The target is a chemotaxis protein from Bacillota, and the binder is a single chain of 85 residues.

Target sequence: MKKGNIILLNGVSSSGKTTVAKALLNKLPDYFHYSLDSFDLVIEQMEDRDNNRLIPVATEYYFHRTIAMFADTGVNLIVDHVIHDAFTREDWQKSLSGYPVMSVGVFCPLDELERREKERGDRRIGQAKEQLEFVHMEEVYDLKVDTFRDGLEGCVEKILQQMQAELE

Starting binder sequence: MFDKQFLGIAKFIMRYAKDEKQAKKFEKEAEKRHKKDKEVLEDALKFVKMVQNGDDDEKIYKLFYKLYVESPLFRQQIARIIRRS

Predicted complex (target, then binder):
């Protein structure tokens, strides 16, 4: 009856959440990466946009409940998320407040975020700066990491150390 | 009057909708997503028009707030823009 553990990685898309998640998997062989973005692609594939057949429920509603379903069966997850508003935050809390969640804020300095946006070339410059006005707001993290200042290996080490501290 | 997190989202979407290409994408998505809800569709298209015309920001915030609070489908549209744009 032991619930699976949940590592929540929250931050803007250009902050390096997915890269950290993948690097964590190398150290945590009994964890699985579960991404809001990947799940939303599944939802989008179910829809028929040409015939206006769209799912009328927020993707995050299903995402949060499926996280709980995995944890209820003892599956450990690295959850890759963007909690952007009060509706999403409230639904997360409603669905997962009784679960073993370690919340990690994933940060990156603004000038590096802008450099990463420039390299992509497919986004409006300055979007990450604007998203920081509402992502992370009112979030309380167990740990904050910075993908540029700490580096990838540094982020992983901080997360592993925090996990070990919570066991003791 | 509006909380800071809401204002951050509204401003982000207003900046998104100022670009003509993104405004057209927004309108096309709104037409597909809100076809069965005439009031929401009309308000979503009005939002884009007000942004493009440079209307008063407070009037735009009020319209966006109405849409955002009252329509889960509008919130989905916005959430996808935040994640994918």
């Amino acid at each position: 009856m032991k619930k699976g553990n949940i590592i929540l990685l929250n931050g803007v898309s250009s902050s390096g959440k997915t890269t950290v998640a993948k690097a964590l998997l190398n150290k945590l062989p009994d964890y699985f990466h579960y991404s809001l973005d990947s799940f939303d692609l599944v939802i989008e594939q179910m829809e028929d946009r040409d015939n206006n057949r769209l799912i009328p429920v927020a993707t995050e509603y299903y995402f949060h409940r499926t996280i709980a379903m995995f944890a209820d069966t003892g599956v450990n997850l690295i959850v890759d998320h963007v909690i952007h508003d009060a509706f999403t935050r409230e639904d997360w809390q409603k669905s997962l407040s009784g679960y073993p969640v370690m919340s990690v804020g994933v940060f990156c300095p603004l000038d590096e975020l802008e450099r990463r946006e420039k390299e992509r070339g497919d986004r409006r410059i300055g979007q990450a700066k604007e998203q920081l006005e509402f992502v992370h707001m009112e979030e309380v993290y167990d740990l904050k990491v910075d993908t540029f200042r700490d580096g990838l290996e540094g982020c992983v080490e901080k997360i592993l150390q925090q996990m070990q501290a919570e066991l003791e | 009057m509006f909380d800071k997190q809401f204002l951050g989202i509204a401003k982000f979407i207003m900046r998104y909708a100022k670009d003509e290409k993104q405004a057209k994408k927004f309108e096309k998505e709104a037409e597909k997503r809100h076809k069965k809800d005439k009031e929401v569709l009309e308000d979503a298209l009005k939002f884009v028009k007000m942004v493009q015309n440079g209307d008063d920001d407070e009037k735009i915030y009020k319209l966006f707030y109405k849409l955002y609070v009252e329509s889960p489908l509008f919130r989905q549209q916005i959430a996808r823009i935040i994640r994918r744009s």

All structures here are computed rather than measured, and every effect on binding is likewise a calculation, drawn from how a structure prediction model rates the interface.

The first mutant combines R to P at position 15 with A to K at position 79. In the starting design, the incumbent at this point, binder R15 in helix 1 lies against target E130 and forms salt bridges with E130 and E133, while binder A79 in helix 5 makes only slight contact with target E60 and H84. With the two mutations together, the predicted hold of the binder on the target loosens greatly, and the incumbent stays. The model no longer places the binder with confidence, so no new contacts can be read. Proline is a poor fit within a helix, which may contribute, but the two mutations are not separated.

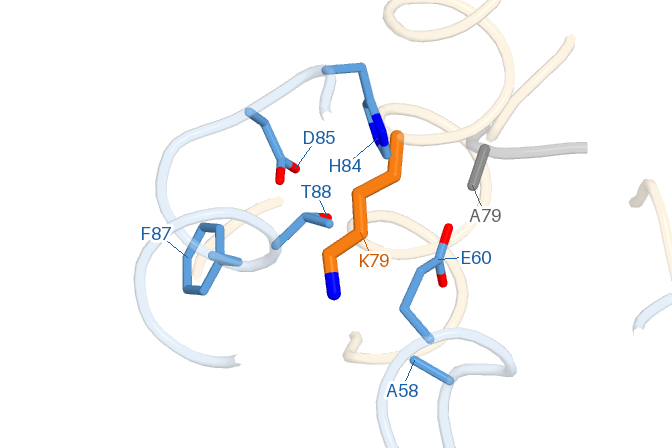
Close-up of A79K, laid onto the earlier design's pose, with target residues including E60 and H84; the old side chain is gray, the new one orange and the target's residues blue. The close-ups each come from a single predicted structure, whose polar contacts are dashed; some don't hold up in repeat predictions, and the text doesn't count them.

Here Y to N at position 16 is examined. Binder Y16, in helix 1, only grazes target R124. Predicted binding to the target is essentially unaffected by the mutation, and the incumbent is retained. N16 forms a hydrogen bond to target R124, but the backbone of binder S85 loses its hydrogen bond to target Q127. The gain and the loss may roughly offset each other.

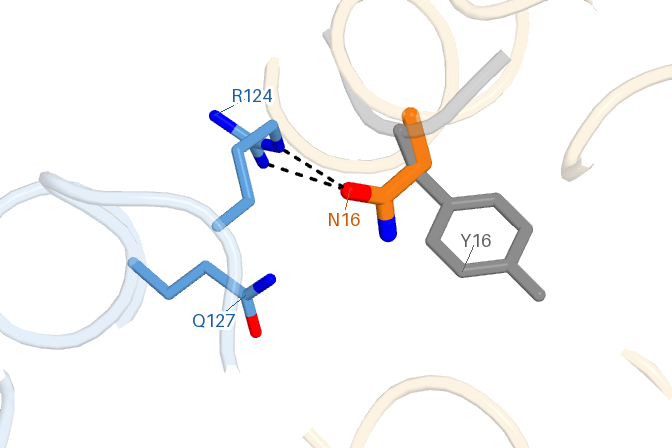
Close-up of Y16N with target residues R124 and Q127.

The next mutation is K to W at position 32, in helix 2, where the binder's lysine lies against target R49. If it is introduced into the binder, binding to the target is predicted to improve, and the mutant becomes the incumbent. W32 now contacts target E47, R49 and L54, and binder L73 gains contact with L54, although the side chain of binder Q76 gives up its hydrogen bond to the backbone of I55. A likely reason is that a large aromatic side chain replaces a positive charge sitting beside the target's own arginine.

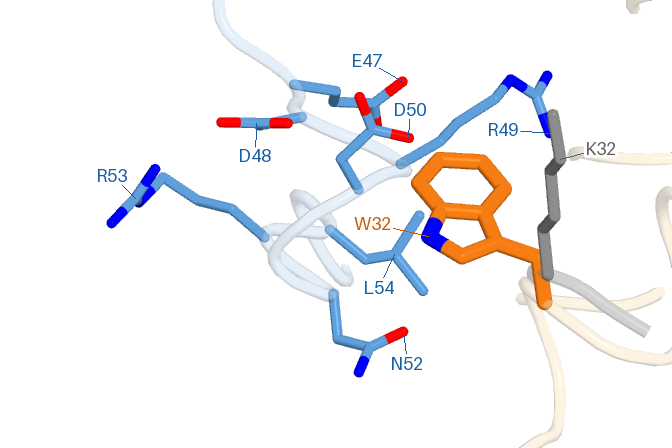
Close-up of K32W with target residues including E47, R49 and L54.

Three mutations are then made on the W32 design: I to L at position 9, A to E at position 79 and R to S at position 80. Binder I9 touches target D85 and F134, A79 brushes E60 and H84, and R80 in helix 5 forms salt bridges with D40 and E47. Following these changes, the complex with the target is predicted to be far less stable, and the incumbent stands. The binder's placement becomes uncertain, leaving no contacts to compare. Serine cannot replace the positive charge of R80 opposite two acidic residues, a plausible part of the loss, though the share of each mutation is unknown.

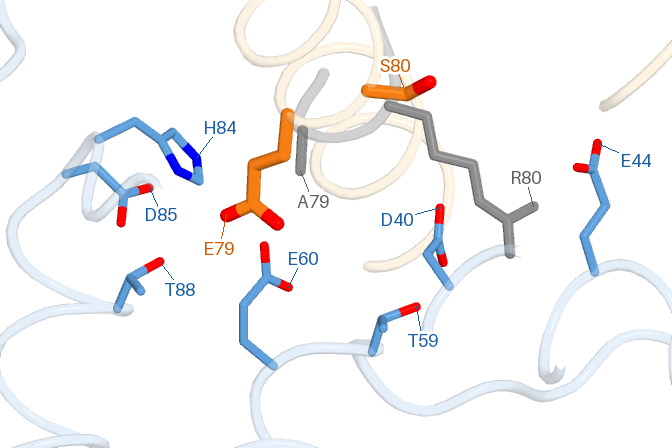
Close-up of R80S and A79E, laid onto the earlier design's pose, with target residues including D40, E60 and H84.

Another mutant pairs Q to V at position 76 with R to N at position 83, both in helix 5. Binder Q76 lies against target A58 and hydrogen-bonds to both the side chain and the backbone of T59; binder R83 contacts L36 and D40 and forms salt bridges with D40 and E60. Per the model, the pair probably impairs recognition of the target severely, and the incumbent is kept. V76 touches target V57 and A58 without hydrogen bonds, while N83 retains L36 and a hydrogen bond to E60 but loses D40. Binder W32 also loses E47, and L73 loses L54. The lost polar and charged contacts probably matter, but the pair does not show which mutation costs more.

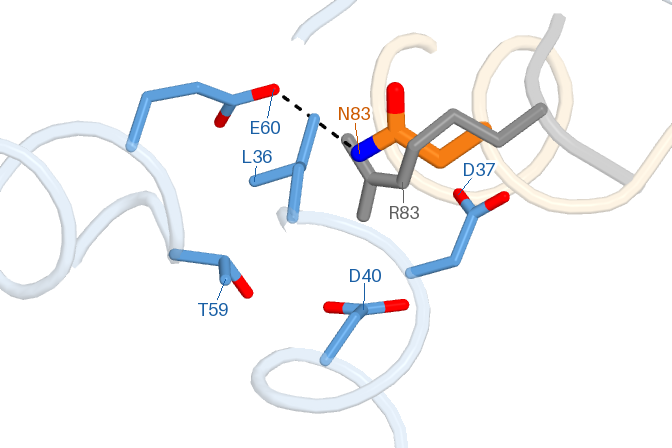
Close-up of R83N with target residues including L36, D40 and E60.

Position 80 is next tested alone, with R to W. The incumbent's R80 forms salt bridges with target D40 and E47. With this mutation, the predicted hold of the binder on the target loosens sharply, so R80 stays. No reliable arrangement of the complex emerges. Tryptophan is large but uncharged, and it presumably cannot satisfy the acidic pair that the arginine engages.

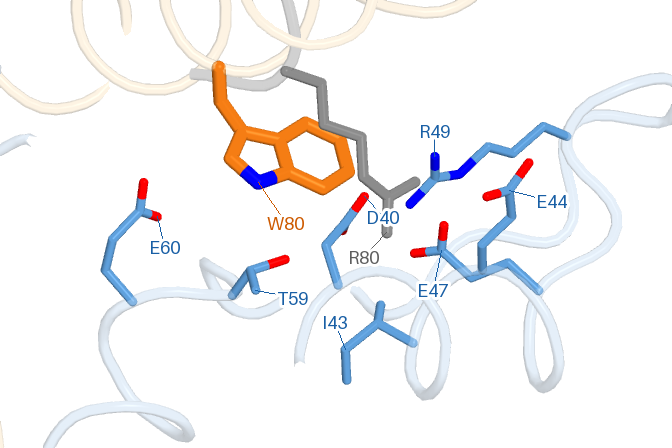
Close-up of R80W with target residues including D40, E47 and R49.

Here R to H at position 80 is examined, again as a single mutation and again replacing the salt bridges to target D40 and E47. Predicted binding to the target is strongly diminished by it, and the incumbent is unchanged. H80 does little more than brush target R49. Binder W32 gains N52 and Q76 gains a hydrogen bond to the backbone of I55, but binder E29 loses its salt bridge with R49, F12 loses contact with Q131, and Q5 loses a hydrogen bond to the backbone of H84. Binder R84 also comes near the like-charged R49. Histidine is smaller than arginine and carries its charge less reliably, which may explain the lost salt bridges.

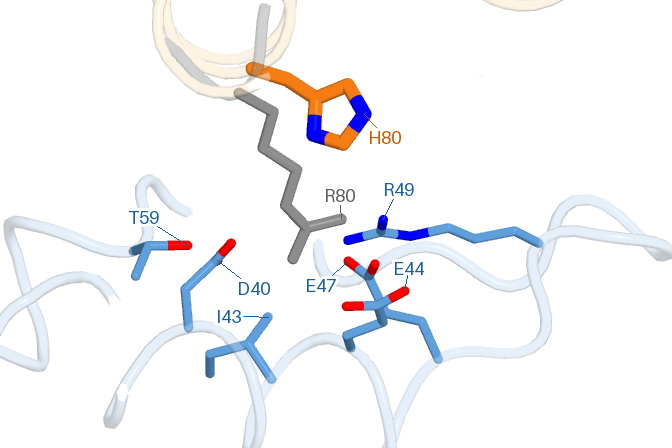
Close-up of R80H with target residues including D40, E47 and R49.

The following mutant carries I to V at position 9, K to R at position 11 and K to A at position 35. Binder I9 contacts target D85 and F134, K11 has no steady contact, and K35, in a loop, lies against N52. If all three are introduced into the binder, binding to the target is predicted to improve, and all three are carried forward in a new incumbent. V9 keeps F134 but not D85, A35 makes no steady contact, and the side chain of Q5 loses its hydrogen bond to the backbone of H84. R11, however, forms a salt bridge with target E133. This added charge pairing is the clearest candidate for the gain, though the three mutations are not tested separately.

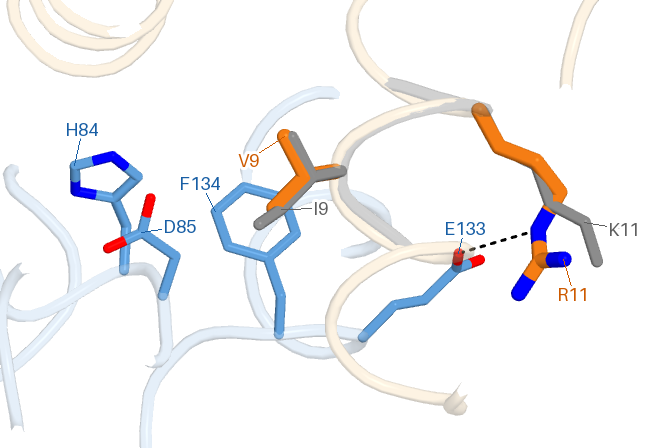
Close-up of I9V and K11R with target residues H84, D85, E133 and F134.

On this background, R to M at position 80 replaces an arginine that bridges target D40 and E47 while sitting near the like-charged R49. Following the mutation, the complex with the target is predicted to be less stable, and the incumbent remains. M80 still contacts D40, but without a salt bridge. Binder Y68 gains a hydrogen bond to H84 and Q76 one to T59; against that, E29 loses its salt bridge with R49, W32 loses E47 and L73 loses L54. Methionine offers length without charge, which is probably insufficient beside acidic residues.

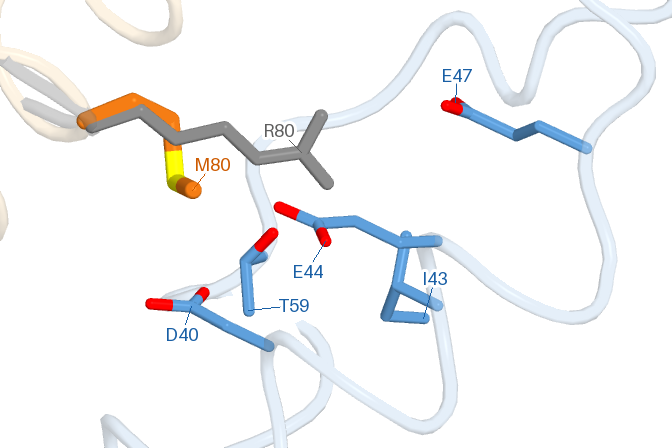
Close-up of R80M with target residues including D40, E44 and E47.

Next comes R to M at position 15, where the binder's arginine contacts target E130 and forms salt bridges with E130 and E133. Per the model, the mutation probably leaves recognition of the target intact, with no advantage over the incumbent, which keeps R15. M15 still lies against E130, and the side chain of binder Q5 gains a hydrogen bond to the backbone of M137. The retained contact with E130 may help to compensate for the missing charge.

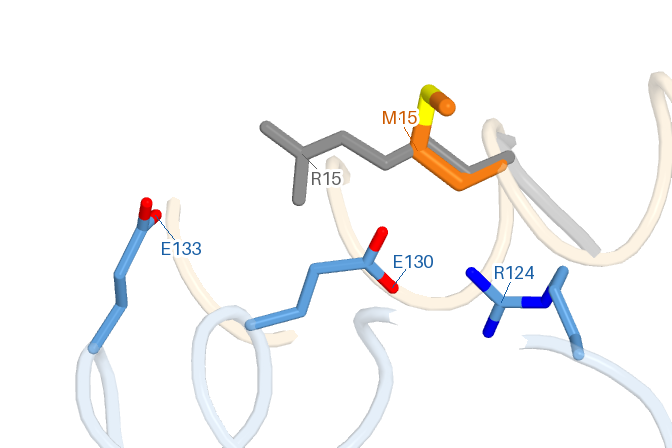
Close-up of R15M with target residues R124, E130 and E133.

Three helix 5 mutations are then combined: L to F at position 73, R to D at position 75 and Q to M at position 76. Binder L73 contacts target L54 and P56, R75 lies against F87, and Q76 contacts A58 and hydrogen-bonds to the backbone of V57. With these mutations, the predicted hold of the binder on the target loosens greatly, and none is adopted. The model settles on no dependable pose. Methionine cannot reproduce the side-chain hydrogen bonding of Q76, a possible contributor, but the result cannot be assigned to any one change.

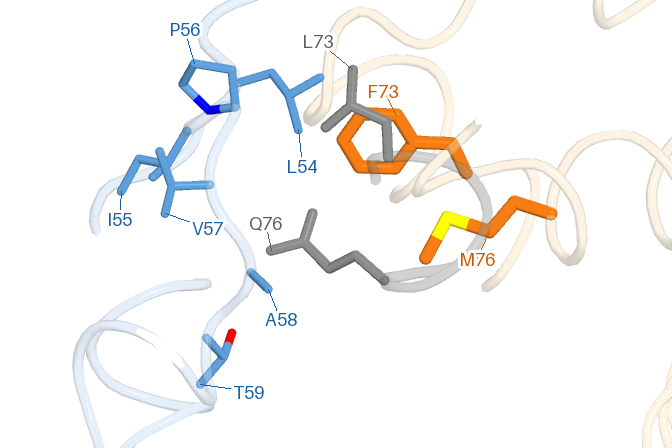
Close-up of Q76M and L73F, laid onto the earlier design's pose, with target residues including L54, P56 and A58.

Here E to I at position 29 and R to I at position 80 are examined together. Binder E29, in helix 2, forms a salt bridge with target R49; R80 bridges D40 and E47. Predicted binding to the target is diminished by the pair, and the incumbent holds. I29 has no steady contact and I80 only skims R49. Binder R33 gains a salt bridge with E47, but W32 loses E47, L73 loses L54, and R84 moves close to the like-charged R49. Replacing two charged side chains with isoleucine removes their salt bridges, the probable cause, without showing how the loss divides.

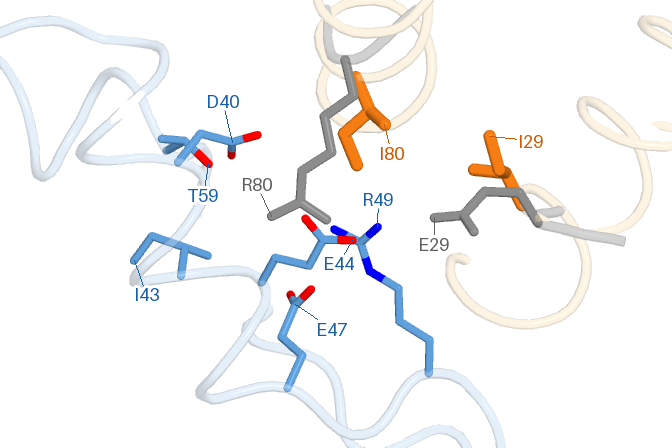
Close-up of R80I and E29I with target residues including D40, E47 and R49.

Another triple mutant has Q to A at position 5, R to V at position 11 and R to K at position 80. Binder Q5 contacts target D85, F134 and M137 and hydrogen-bonds to R89 and to the backbone of A86 and F134; R11 bridges E133, and R80 bridges D40 and E47. If these mutations are introduced into the binder, binding to the target is predicted to weaken severely, and the incumbent stays. Confidence in the binder's position is lost. Alanine cannot make the hydrogen bonds of Q5, and valine cannot make the salt bridge of R11; either may contribute, and the effect of lysine at position 80 remains unresolved.

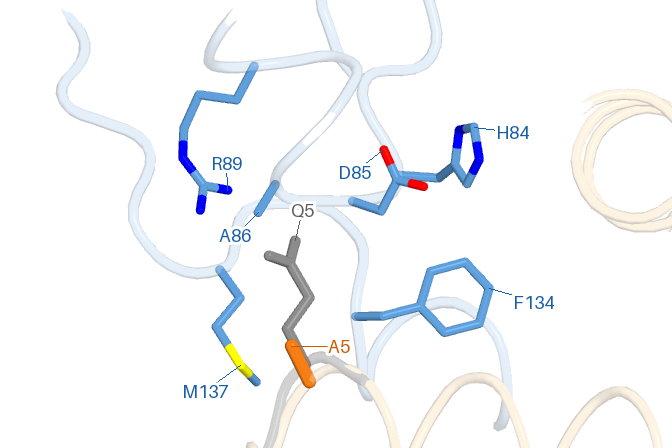
Close-up of Q5A, laid onto the earlier design's pose, with target residues including D85, A86, R89 and F134.

The next mutant joins G to A at position 8 with R to K at position 83. Binder G8 has slight contact with target E133 and F134, whereas R83 lies against L36 and D40 and bridges D40 and E60. Following the two mutations, the complex with the target is predicted to be far less stable, and neither is kept. The pose is too uncertain to interpret. Lysine preserves the positive charge, so the contacts do not explain the size of the loss.

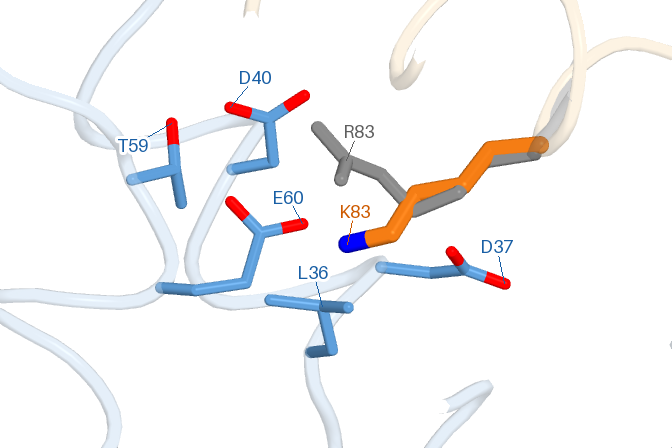
Close-up of R83K, laid onto the earlier design's pose, with target residues including L36, D40 and E60.

Q to Y at position 22 and L to N at position 73 are then introduced together. Binder Q22, in helix 2, just reaches target R124, and L73 contacts L54 and P56. Per the model, the pair probably enhances recognition of the target, and both mutations pass into a new incumbent. Y22 makes fuller contact with R124. N73 keeps P56 but loses L54. Binder Q76 exchanges its hydrogen bond to the backbone of V57 for bonds to the side chain and backbone of T59, the backbone of I82 gains a hydrogen bond to Q127, and R80 is no longer close to R49. An aromatic ring is a reasonable partner for an arginine, but the separate contributions are unknown.

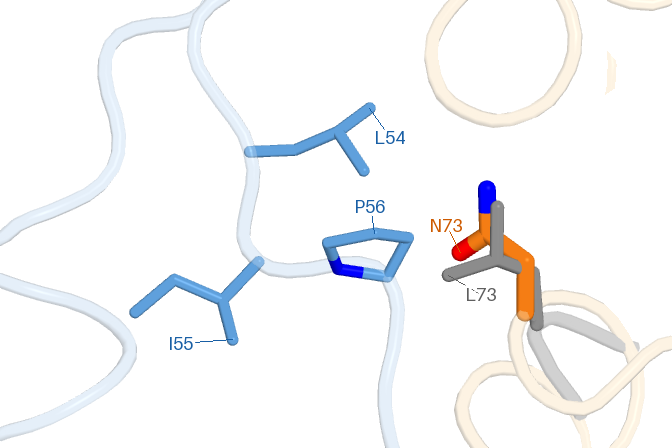
Close-up of L73N with target residues L54, I55 and P56.

The last mutant contains K to A at position 4, V to L at position 9 and Y to F at position 68. Binder K4 lies against target M137, V9 against F134, and Y68 against D85 and F87, with a hydrogen bond to D85. With these mutations, the predicted hold of the binder on the target loosens, and the incumbent is retained. A4 touches E133 and M137 only lightly, L9 keeps F134, and F68 keeps D85 and F87 without the hydrogen bond. Binder V69 gains F87, but Q5 loses its hydrogen bond to the backbone of A86 and R83 its salt bridge with D37. Phenylalanine lacks tyrosine's hydroxyl group, a likely part of the cost, though not an isolated one.

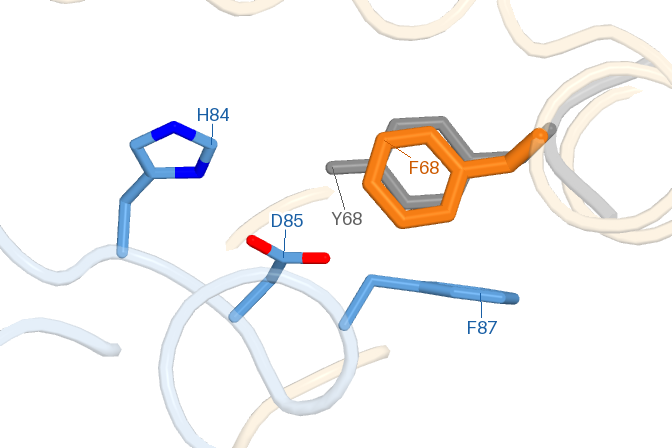
Close-up of Y68F with target residues H84, D85 and F87.

The best design overall is therefore the one carrying V9, R11, Y22, W32, A35 and N73, and it is predicted to bind far better than the starting design.

Final binder sequence: MFDKQFLGVARFIMRYAKDEKYAKKFEKEAEWRHAKDKEVLEDALKFVKMVQNGDDDEKIYKLFYKLYVESPNFRQQIARIIRRS

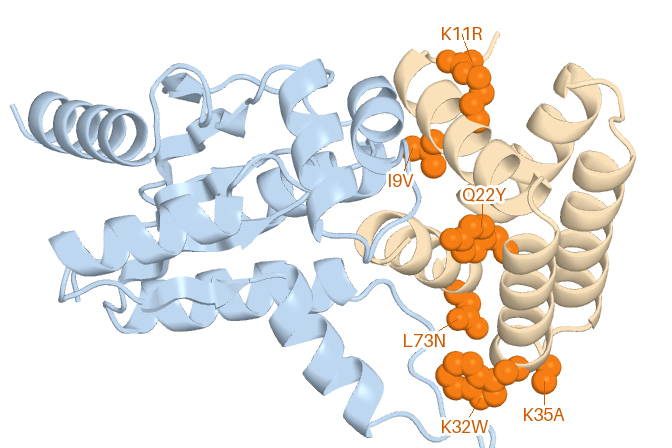
The whole final complex, with the target pale blue, the binder pale orange and the side chains that differ from the start shown as orange spheres.

The predictions favor a binder that meets the target's acidic surface with arginine. Position 80 is the clearest case: tryptophan, histidine and methionine each weaken predicted binding on their own, and serine, isoleucine and lysine appear only in combinations that fare worse. R83, facing D37, D40 and E60, also seems worth keeping, although asparagine and lysine there are tested only alongside other mutations. R11 may help through E133. Position 15 is more tolerant, since methionine performs about as well as arginine; proline there is best avoided, with the caution that it is tested only together with A79K.

Around target R49 and L54, a large aromatic side chain at position 32 is favored over lysine, and E29 offers R49 an opposite charge. Tyrosine at position 22 may suit R124, while position 16 accepts either tyrosine or asparagine. Polar side chains that can hydrogen-bond appear useful at positions 5, 76 and 68, near F134, T59 and D85 respectively, but every replacement there comes in a combination. At position 73, asparagine is acceptable in a favorable pair, whereas phenylalanine is seen only in an unfavorable triple. Position 9 needs a modest hydrophobic side chain against F134; valine is compatible with improvement, and leucine is unproven. Above all, the predictions advise against giving up the arginine at position 80, whether for bulk, for a neutral side chain or for a weaker charge.